A minibinder for a fungal Zn(2)-C6 protein, edit by edit

The binder covers a mostly helical surface near the C-terminus of a Zn(2)-C6 fungal-type domain-containing protein from Aureobasidium melanogenum. Nonpolar side chains lie there among acidic and basic ones.

Target sequence: MSASPTHANSQTRHRGKQTKAACIPCRKRKSKCDGVRPSCKCCISKATPCQYSVTPGVTQQQAMKNQLEAYKHVLSLLRESTMEDAEVLVKMIKSRDSLSDAVVDIQAATRQHYSRDP

Starting binder, 91 residues: SERKELLKALTKAIKSSDDEEEKKKLIKKLREYLEAKKNGKAPAARKLRRRIILMFAQFLRDSEKLEQISSMSDEEIYEFIKELLKALEAQ

The predicted pose of the binder on its target:
């Protein structure tokens, strides 16, 4: 009588969203990417710089959805804020090298761990 | 300590900025926040806290540190702002 206590592993693996987003070079080559940071195996073997456009463990589709939500958040802040607060937000957007850099910093500054309101 | 690291980084970023008008605006808001907290004016203090953290983001280009500041408790951010104002006025 042999017991096989491996049931936990198979269950989490088939949740379906575990396909890691490929790094930019692998996506361009249409090659399978192992998703290893800082460089995937394929980029190491080809001696090419490895770059990821998404957070590890997140699918391309989920990353685009997260980005859309981040942009909607910033637009909501601009719409709902006083002109004085909106001026600060506009200055951040204009001073950063990219829109995504500005949005990351705005989200970090406005995402609160504790809400003061009931 | 993490709070000392945050304070040091933010103080350096503000002092190294050549935008003197934005530095003056920030210092004024820091003082207004501390006054509102002392007088128990919670709605005003909440509004000032949100604006102050946005203004920090104008000086500090470090989203991880900004996240740490924005997640502070009321007691933590009050002490942080007191120490920051003290450091900025020590010149």
């Amino acid at each position: 009588m042999s017991a096989s206590p491996t049931h936990a592993n198979s269950q989490t693996r088939h949740r379906g969203k575990q396909t890691k987003a490929a790094c930019i070079p692998c996506r361009k080559r249409k090659s399978k990417c192992d998703g290893v940071r800082p460089s995937c195996k394929c980029c190491i073997s080809k001696a090419t710089p490895c770059q990821y456009s998404v957070t590890p463990g997140v699918t391309q589709q989920q990353a685009m959805k997260n980005q859309l939500e981040a942009y909607k958040h910033v637009l909501s802040l601009l719409r709902e804020s006083t002109m004085e607060d909106a001026e600060v937000l506009v200055k951040m957007i204009k001073s950063r090298d990219s829109l995504s850099d500005a949005v990351v910093d705005i989200q970090a500054a406005t995402r609160q761990h504790y809400s003061r309101d009931p | 300590s993490e709070r000392k690291e945050l304070l040091k980084a933010l103080t350096k970023a503000i002092k190294s900025s050549d935008d003197e008008e934005e530095k003056k605006k920030l210092i004024k808001k820091l003082r207004e926040y501390l006054e509102a907290k002392k007088n128990g004016k919670a709605p005003a203090a909440r509004k000032l806290r949100r604006r102050i953290i946005l203004m920090f983001a104008q000086f500090l280009r470090d989203s991880e540190k900004l996240e740490q500041i924005s997640s502070m408790s009321d007691e933590e951010i009050y002490e942080f702002i007191k120490e920051l104002l003290k450091a900025l006025e020590a010149q």

All structures and binding effects here are computed, and none has been tested experimentally. Each step edits the template, meaning the best binder so far, and is compared with it.

1. What does Leu66→Tyr do in the binder's fourth helix? The predicted effect is negative. Leucine rests against the target's Asp105 and Ala108, whereas the variant has no reliable placement. The ring may be too bulky.

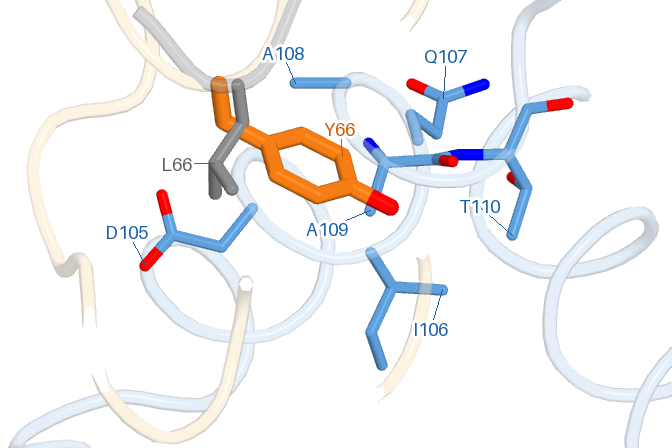
Leu66→Tyr overlaid on the earlier pose near target Asp105 and Ala108, with the old side chain gray, the new orange and target residues blue. The close-ups each come from a single predicted structure, whose polar contacts are dashed; only those that persist from model to model count as bonds in the text.

2. How does Ala42→Asp + Leu60→Glu fare? The calculation disfavors it. Ala42, in helix 3, has no lasting target contact, and the loop residue Leu60 only grazes target Arg96. These sparse contacts do not explain why the binding mode becomes uncertain.

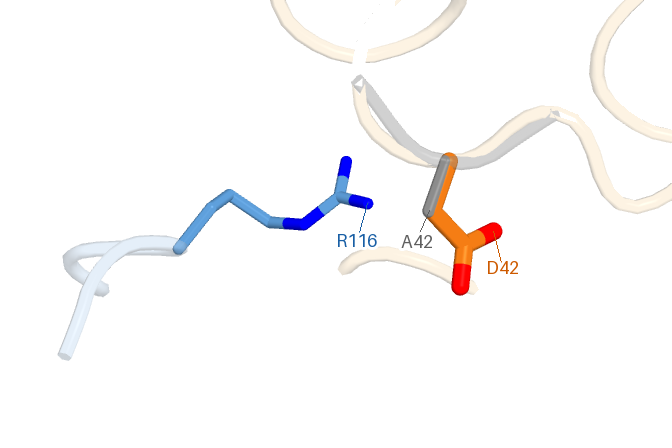
Ala42→Asp overlaid on the earlier pose, with target Arg116.

3. What about two rings in helix 3, Arg50→Tyr + Leu54→Phe? The pair is predicted to be harmful. Arg50 only brushes target Gln112, while Leu54 sits against target Val88 and Leu89. The variant cannot be placed reliably, and either edit could be responsible.

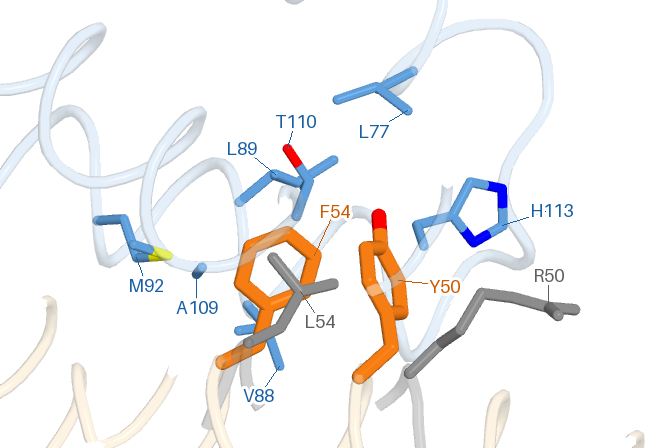
Arg50→Tyr + Leu54→Phe, with target Val88, Leu89 and His113.

4. And Leu54→Phe alone? It is predicted to bind more weakly, again without a dependable pose, so this edit suffices to do harm. The target's Val88 and Leu89 probably accommodate a branched aliphatic chain better than a rigid ring.

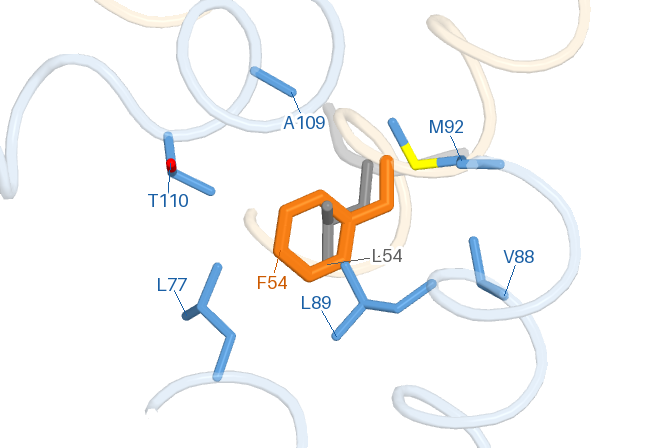
Leu54→Phe, with target Val88, Leu89 and Met92.

5. Does Ser70→Lys suit helix 4? The calculation disfavors it. Serine hydrogen-bonds to the backbone of target Ala108 and touches Ala109; with lysine, the pose is uncertain. A long, charged chain may fit poorly so close to the target's backbone.

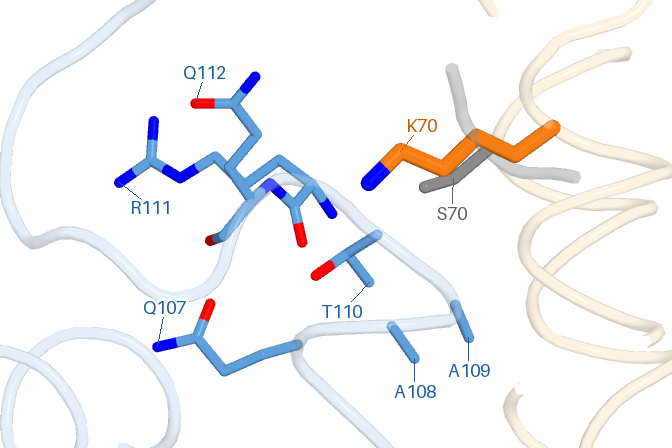
Ser70→Lys, with target Ala108, Ala109 and Arg111.

6. What happens when Glu67→Asp shortens an acid in helix 4? The edit is predicted to be harmless, with no real gain. Glutamate both leans on target Arg111 and forms a salt bridge with it. Aspartate keeps only the bridge, and the template stays.

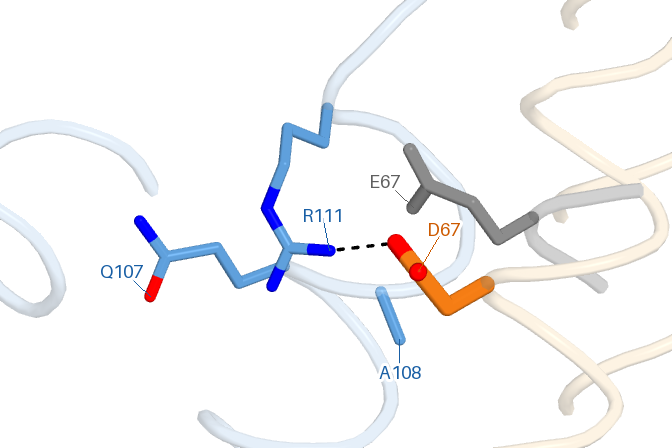
Glu67→Asp, with target Ala108 and Arg111.

7. What if Glu67→Leu removes that charge? The predicted effect is neutral. Leucine gives up the salt bridge but lies against target Ala108 and Arg111. Either nonpolar contact compensates or the bridge contributes little.

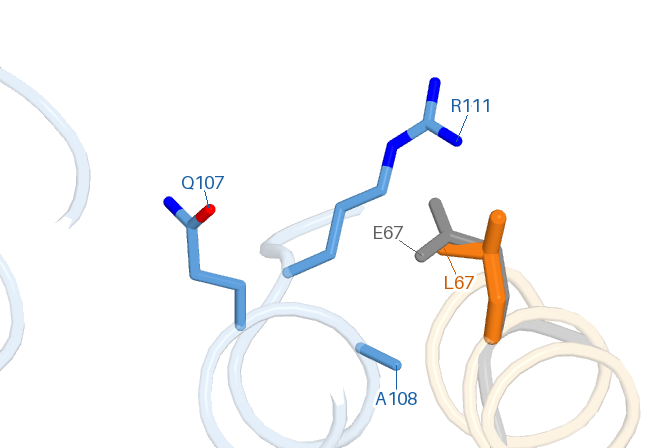
Glu67→Leu, with target Ala108 and Arg111.

8. How does Gln58→His + Asp74→Tyr compare? It is predicted to bind more weakly. Gln58, in helix 3, contacts target Val88, and Asp74, in helix 5, just reaches target Arg116. No convincing pose emerges, and neither edit can be singled out.

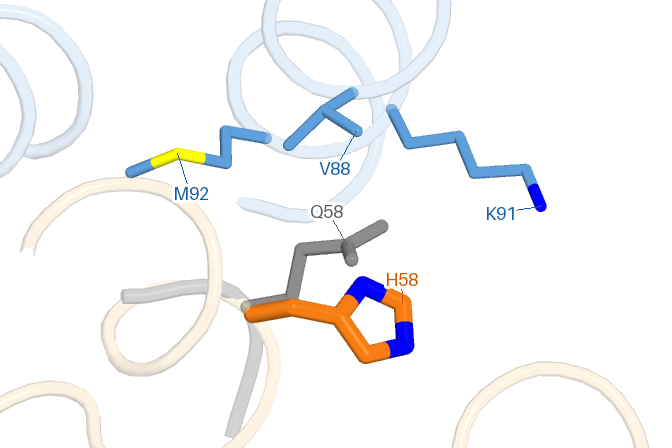
Gln58→His overlaid on the earlier pose, with target Val88, Lys91 and Met92.

9. What follows from Arg51→Ala + Gln58→Glu in helix 3? The predicted effect is negative, and the placement becomes unreliable. Alanine cannot make arginine's salt bridges to target Glu84 and Asp85, while glutamate brings charge beside nonpolar target Val88. Either change could be costly.

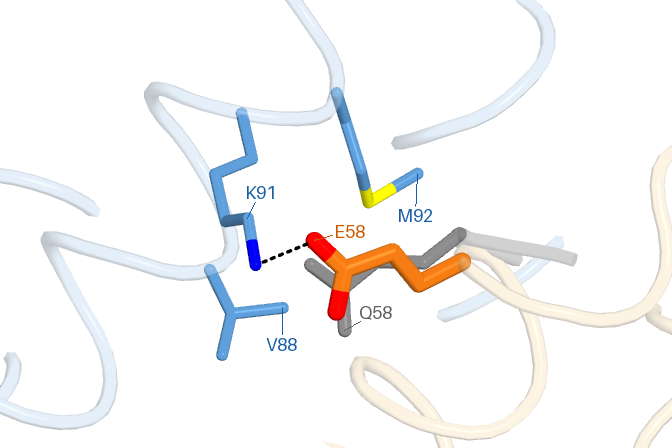
Gln58→Glu, with target Val88, Lys91 and Met92.

10. How does Ser70→Asn fare? It is strongly favored by the calculation and becomes the template. Asparagine keeps serine's contacts with target Ala108 and Ala109 and adds a hydrogen bond to the backbone of target Arg111. Its compact amide seems able to bridge both backbone sites. Nearby, binder Ser63 gains a backbone hydrogen bond with target Asp105, and binder Glu67 now meets target Ala108.

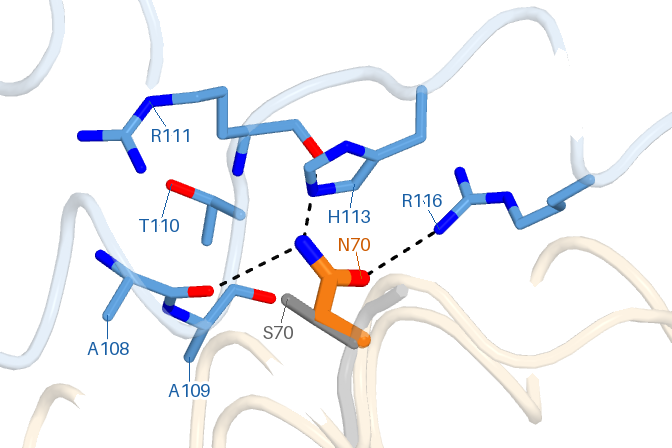
Ser70→Asn, with target Ala108, Ala109 and Arg111.

11. What does Gln58→Tyr do? It is predicted to be helpful and is carried forward. Where glutamine touches target Val88, tyrosine lies against target Lys91 and Met92 and makes a backbone hydrogen bond with Arg96. Covering those long side chains with a ring plausibly outweighs the loss of a hydrogen bond between binder Arg51 and target Thr82.

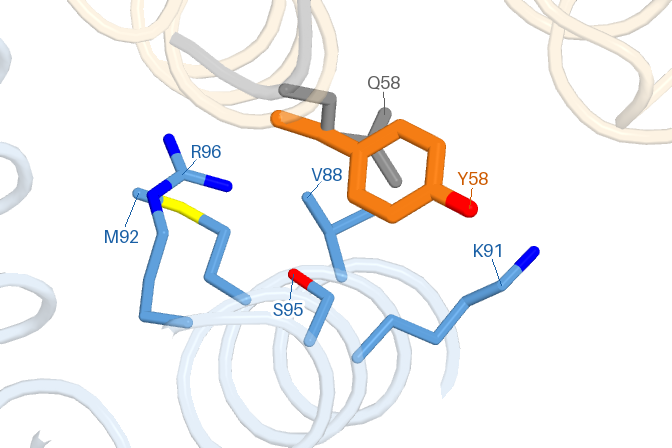
Gln58→Tyr, with target Lys91, Met92 and Arg96.

12. Does reversing a charge with Glu67→Lys matter? The calculation is essentially indifferent, so glutamate stays. Contact with target Ala108 survives, while the bridge to target Arg111 disappears and binder Ser71 leaves target His113. That bridge appears dispensable.

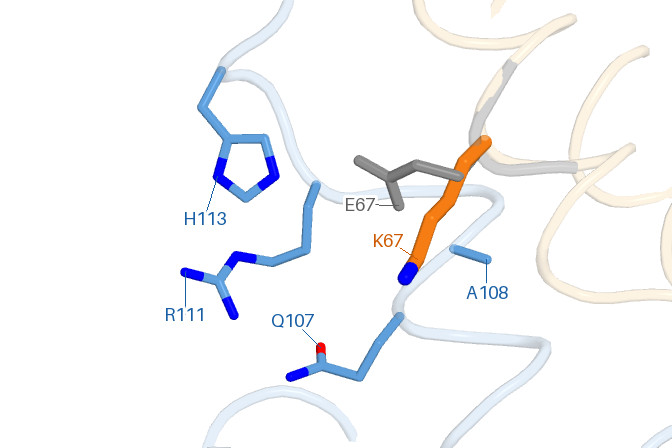
Glu67→Lys, with target Ala108, Arg111 and His113.

13. What about Arg46→Gln in helix 3? It is predicted to be harmless but no improvement, and is not kept. Arginine skims target Pro118 and glutamine skims target Arg116, so the position seems too peripheral to matter.

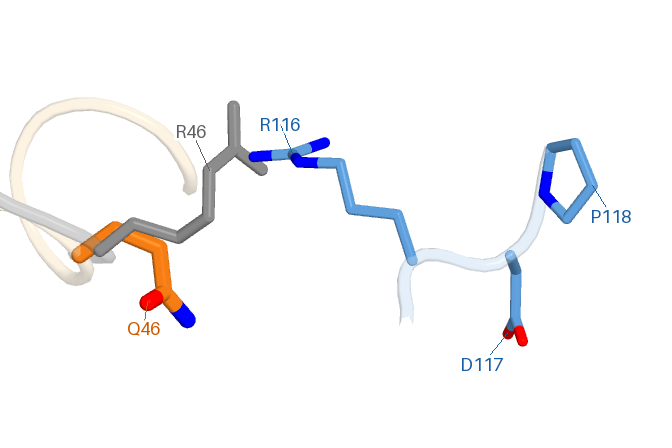
Arg46→Gln, with target Arg116, Asp117 and Pro118.

14. How is Ser63→Trp received in helix 4? The predicted effect is strongly negative. Serine nestles against target Val104 and Asp105, with a backbone hydrogen bond to the latter. Tryptophan leaves no trustworthy pose, probably because the helices approach too closely for an indole.

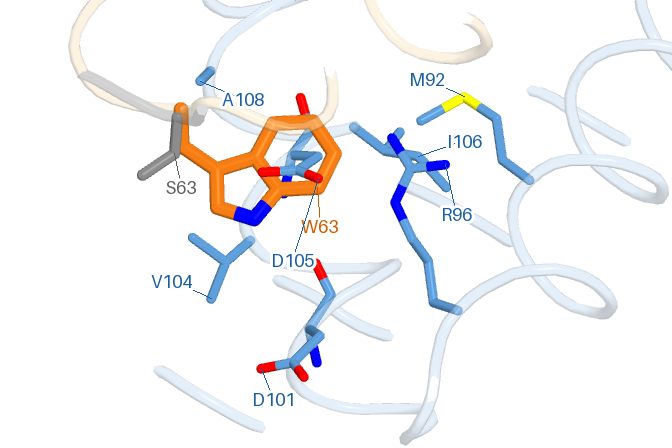
Ser63→Trp overlaid on the earlier pose, with target Val104, Asp105 and Ala108.

15. What does Ala57→Met bring to helix 3? The variant is predicted to bind far more weakly. Methionine keeps alanine's contacts with target Met92 and Arg96 and also reaches Ile106 and Ala109, while binder Leu54 gains target Asp85. However, binder Tyr58 loses its hydrogen bond with target Arg96, and binder Leu66 leaves target Ala108. The added bulk may wedge the surfaces apart.

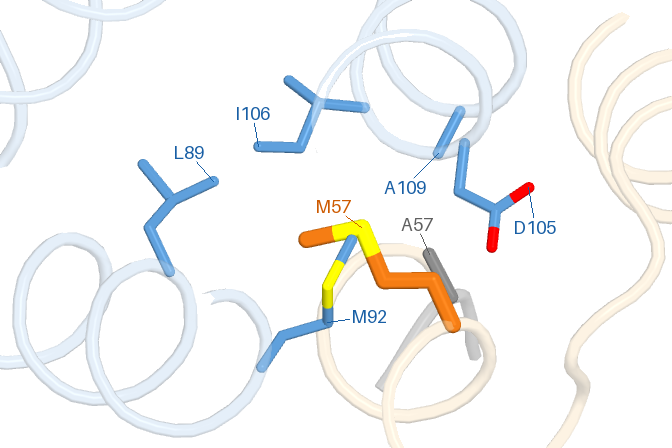
Ala57→Met, with target Met92, Ile106 and Ala109.

16. And Ser63→Phe? The calculation strongly disfavors it. Phenylalanine still touches target Val104 but loses both of serine's interactions with Asp105. Binder Leu66 and Asn70 also lose their packing against target Ala108 and Ala109, respectively, suggesting that a ring here displaces helix 4.

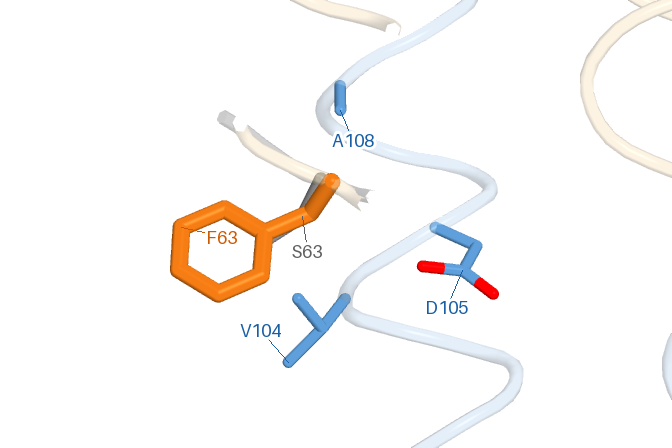
Ser63→Phe, with target Val104, Asp105 and Ala108.

17. What comes of Leu66→Glu? The predicted effect is neutral, and leucine stays. Glutamate loses target Ala108 and sits against the like-charged Asp105, and binder Ser71 leaves target His113. Gains elsewhere may compensate: binder Arg50 forms a salt bridge with target Asp85 and touches Tyr114, and binder Glu22 settles against target Lys91.

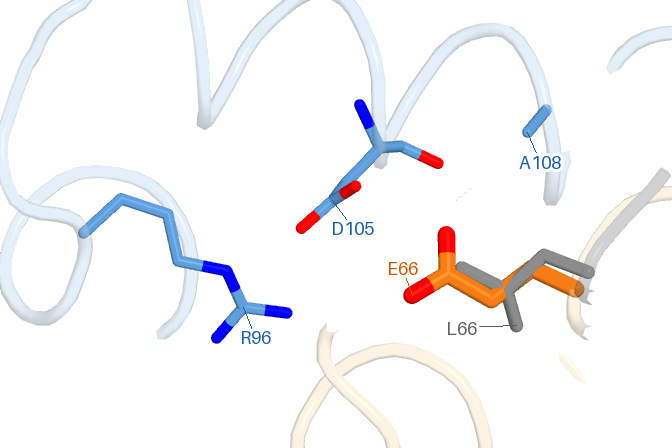
Leu66→Glu, with target Arg96, Asp105 and Ala108.

18. What does Ala57→Gly + Arg61→Pro do in helix 3 and the following loop? The pair is predicted to bind more tightly and becomes the template. Glycine gives up target Met92 but keeps the backbone hydrogen bond with Arg96. Proline still contacts target Arg96, losing arginine's hydrogen bond to the backbone of target Ser95 but also removing a neighboring positive charge. Binder Arg51 regains target Thr82, and binder Leu54 reaches target Asp85. Less repulsion or a closer fit could explain the gain, but neither edit is tested alone.

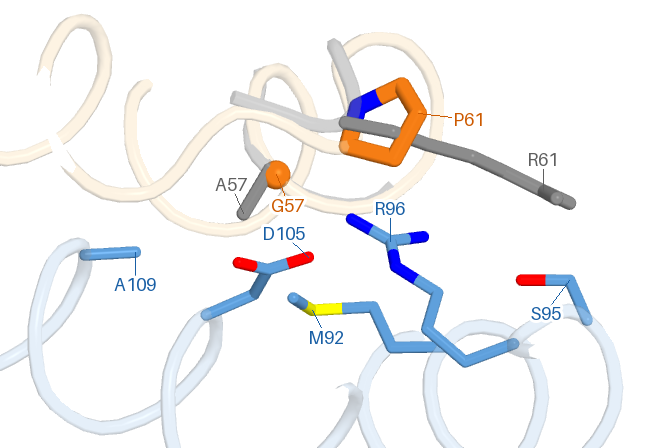
Ala57→Gly + Arg61→Pro, with target Met92, Ser95 and Arg96.

The best design overall carries Ala57→Gly + Gln58→Tyr + Arg61→Pro + Ser70→Asn. The calculation favors it by a wide margin over the start and places its interface with confidence.

Final binder: SERKELLKALTKAIKSSDDEEEKKKLIKKLREYLEAKKNGKAPAARKLRRRIILMFGYFLPDSEKLEQINSMSDEEIYEFIKELLKALEAQ

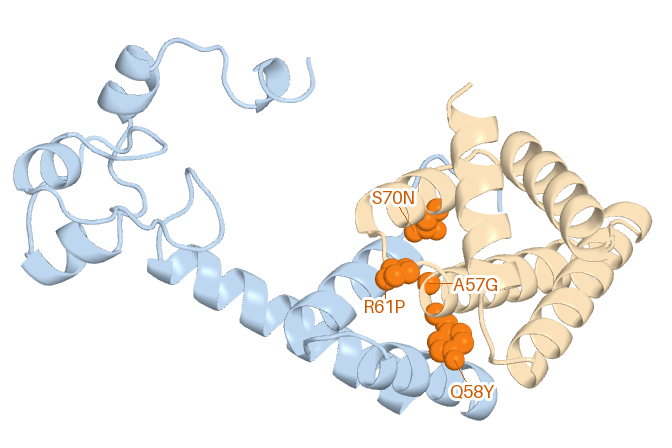
The final complex, with the target pale blue, the binder pale orange and side chains that differ from the start as orange spheres.

So what does this target want? Along binder helix 3, the predictions favor leucine at 54 against target Val88, Leu89 and Met92, and tyrosine at 58 over target Lys91 and Met92. Beside target Arg96, they favor glycine at 57 together with proline at 61. Along helix 4, they favor a small serine at 63 against target Val104 and Asp105, and asparagine at 70, hydrogen-bonded to the backbone of target Ala108 and Arg111.

Charge pairs border this core in the final model: binder Arg51 with target Asp85, binder Asp19 and Glu22 with target Lys91, and binder Lys25 with target Glu87. None of these is tested in isolation. Binder position 67 tolerates acidic, basic and aliphatic side chains, and 66 accepts leucine or glutamate.

What the predictions mainly discourage is bulk where the surfaces meet closely: rings at binder positions 54, 63 and 66, methionine at 57 and lysine at 70.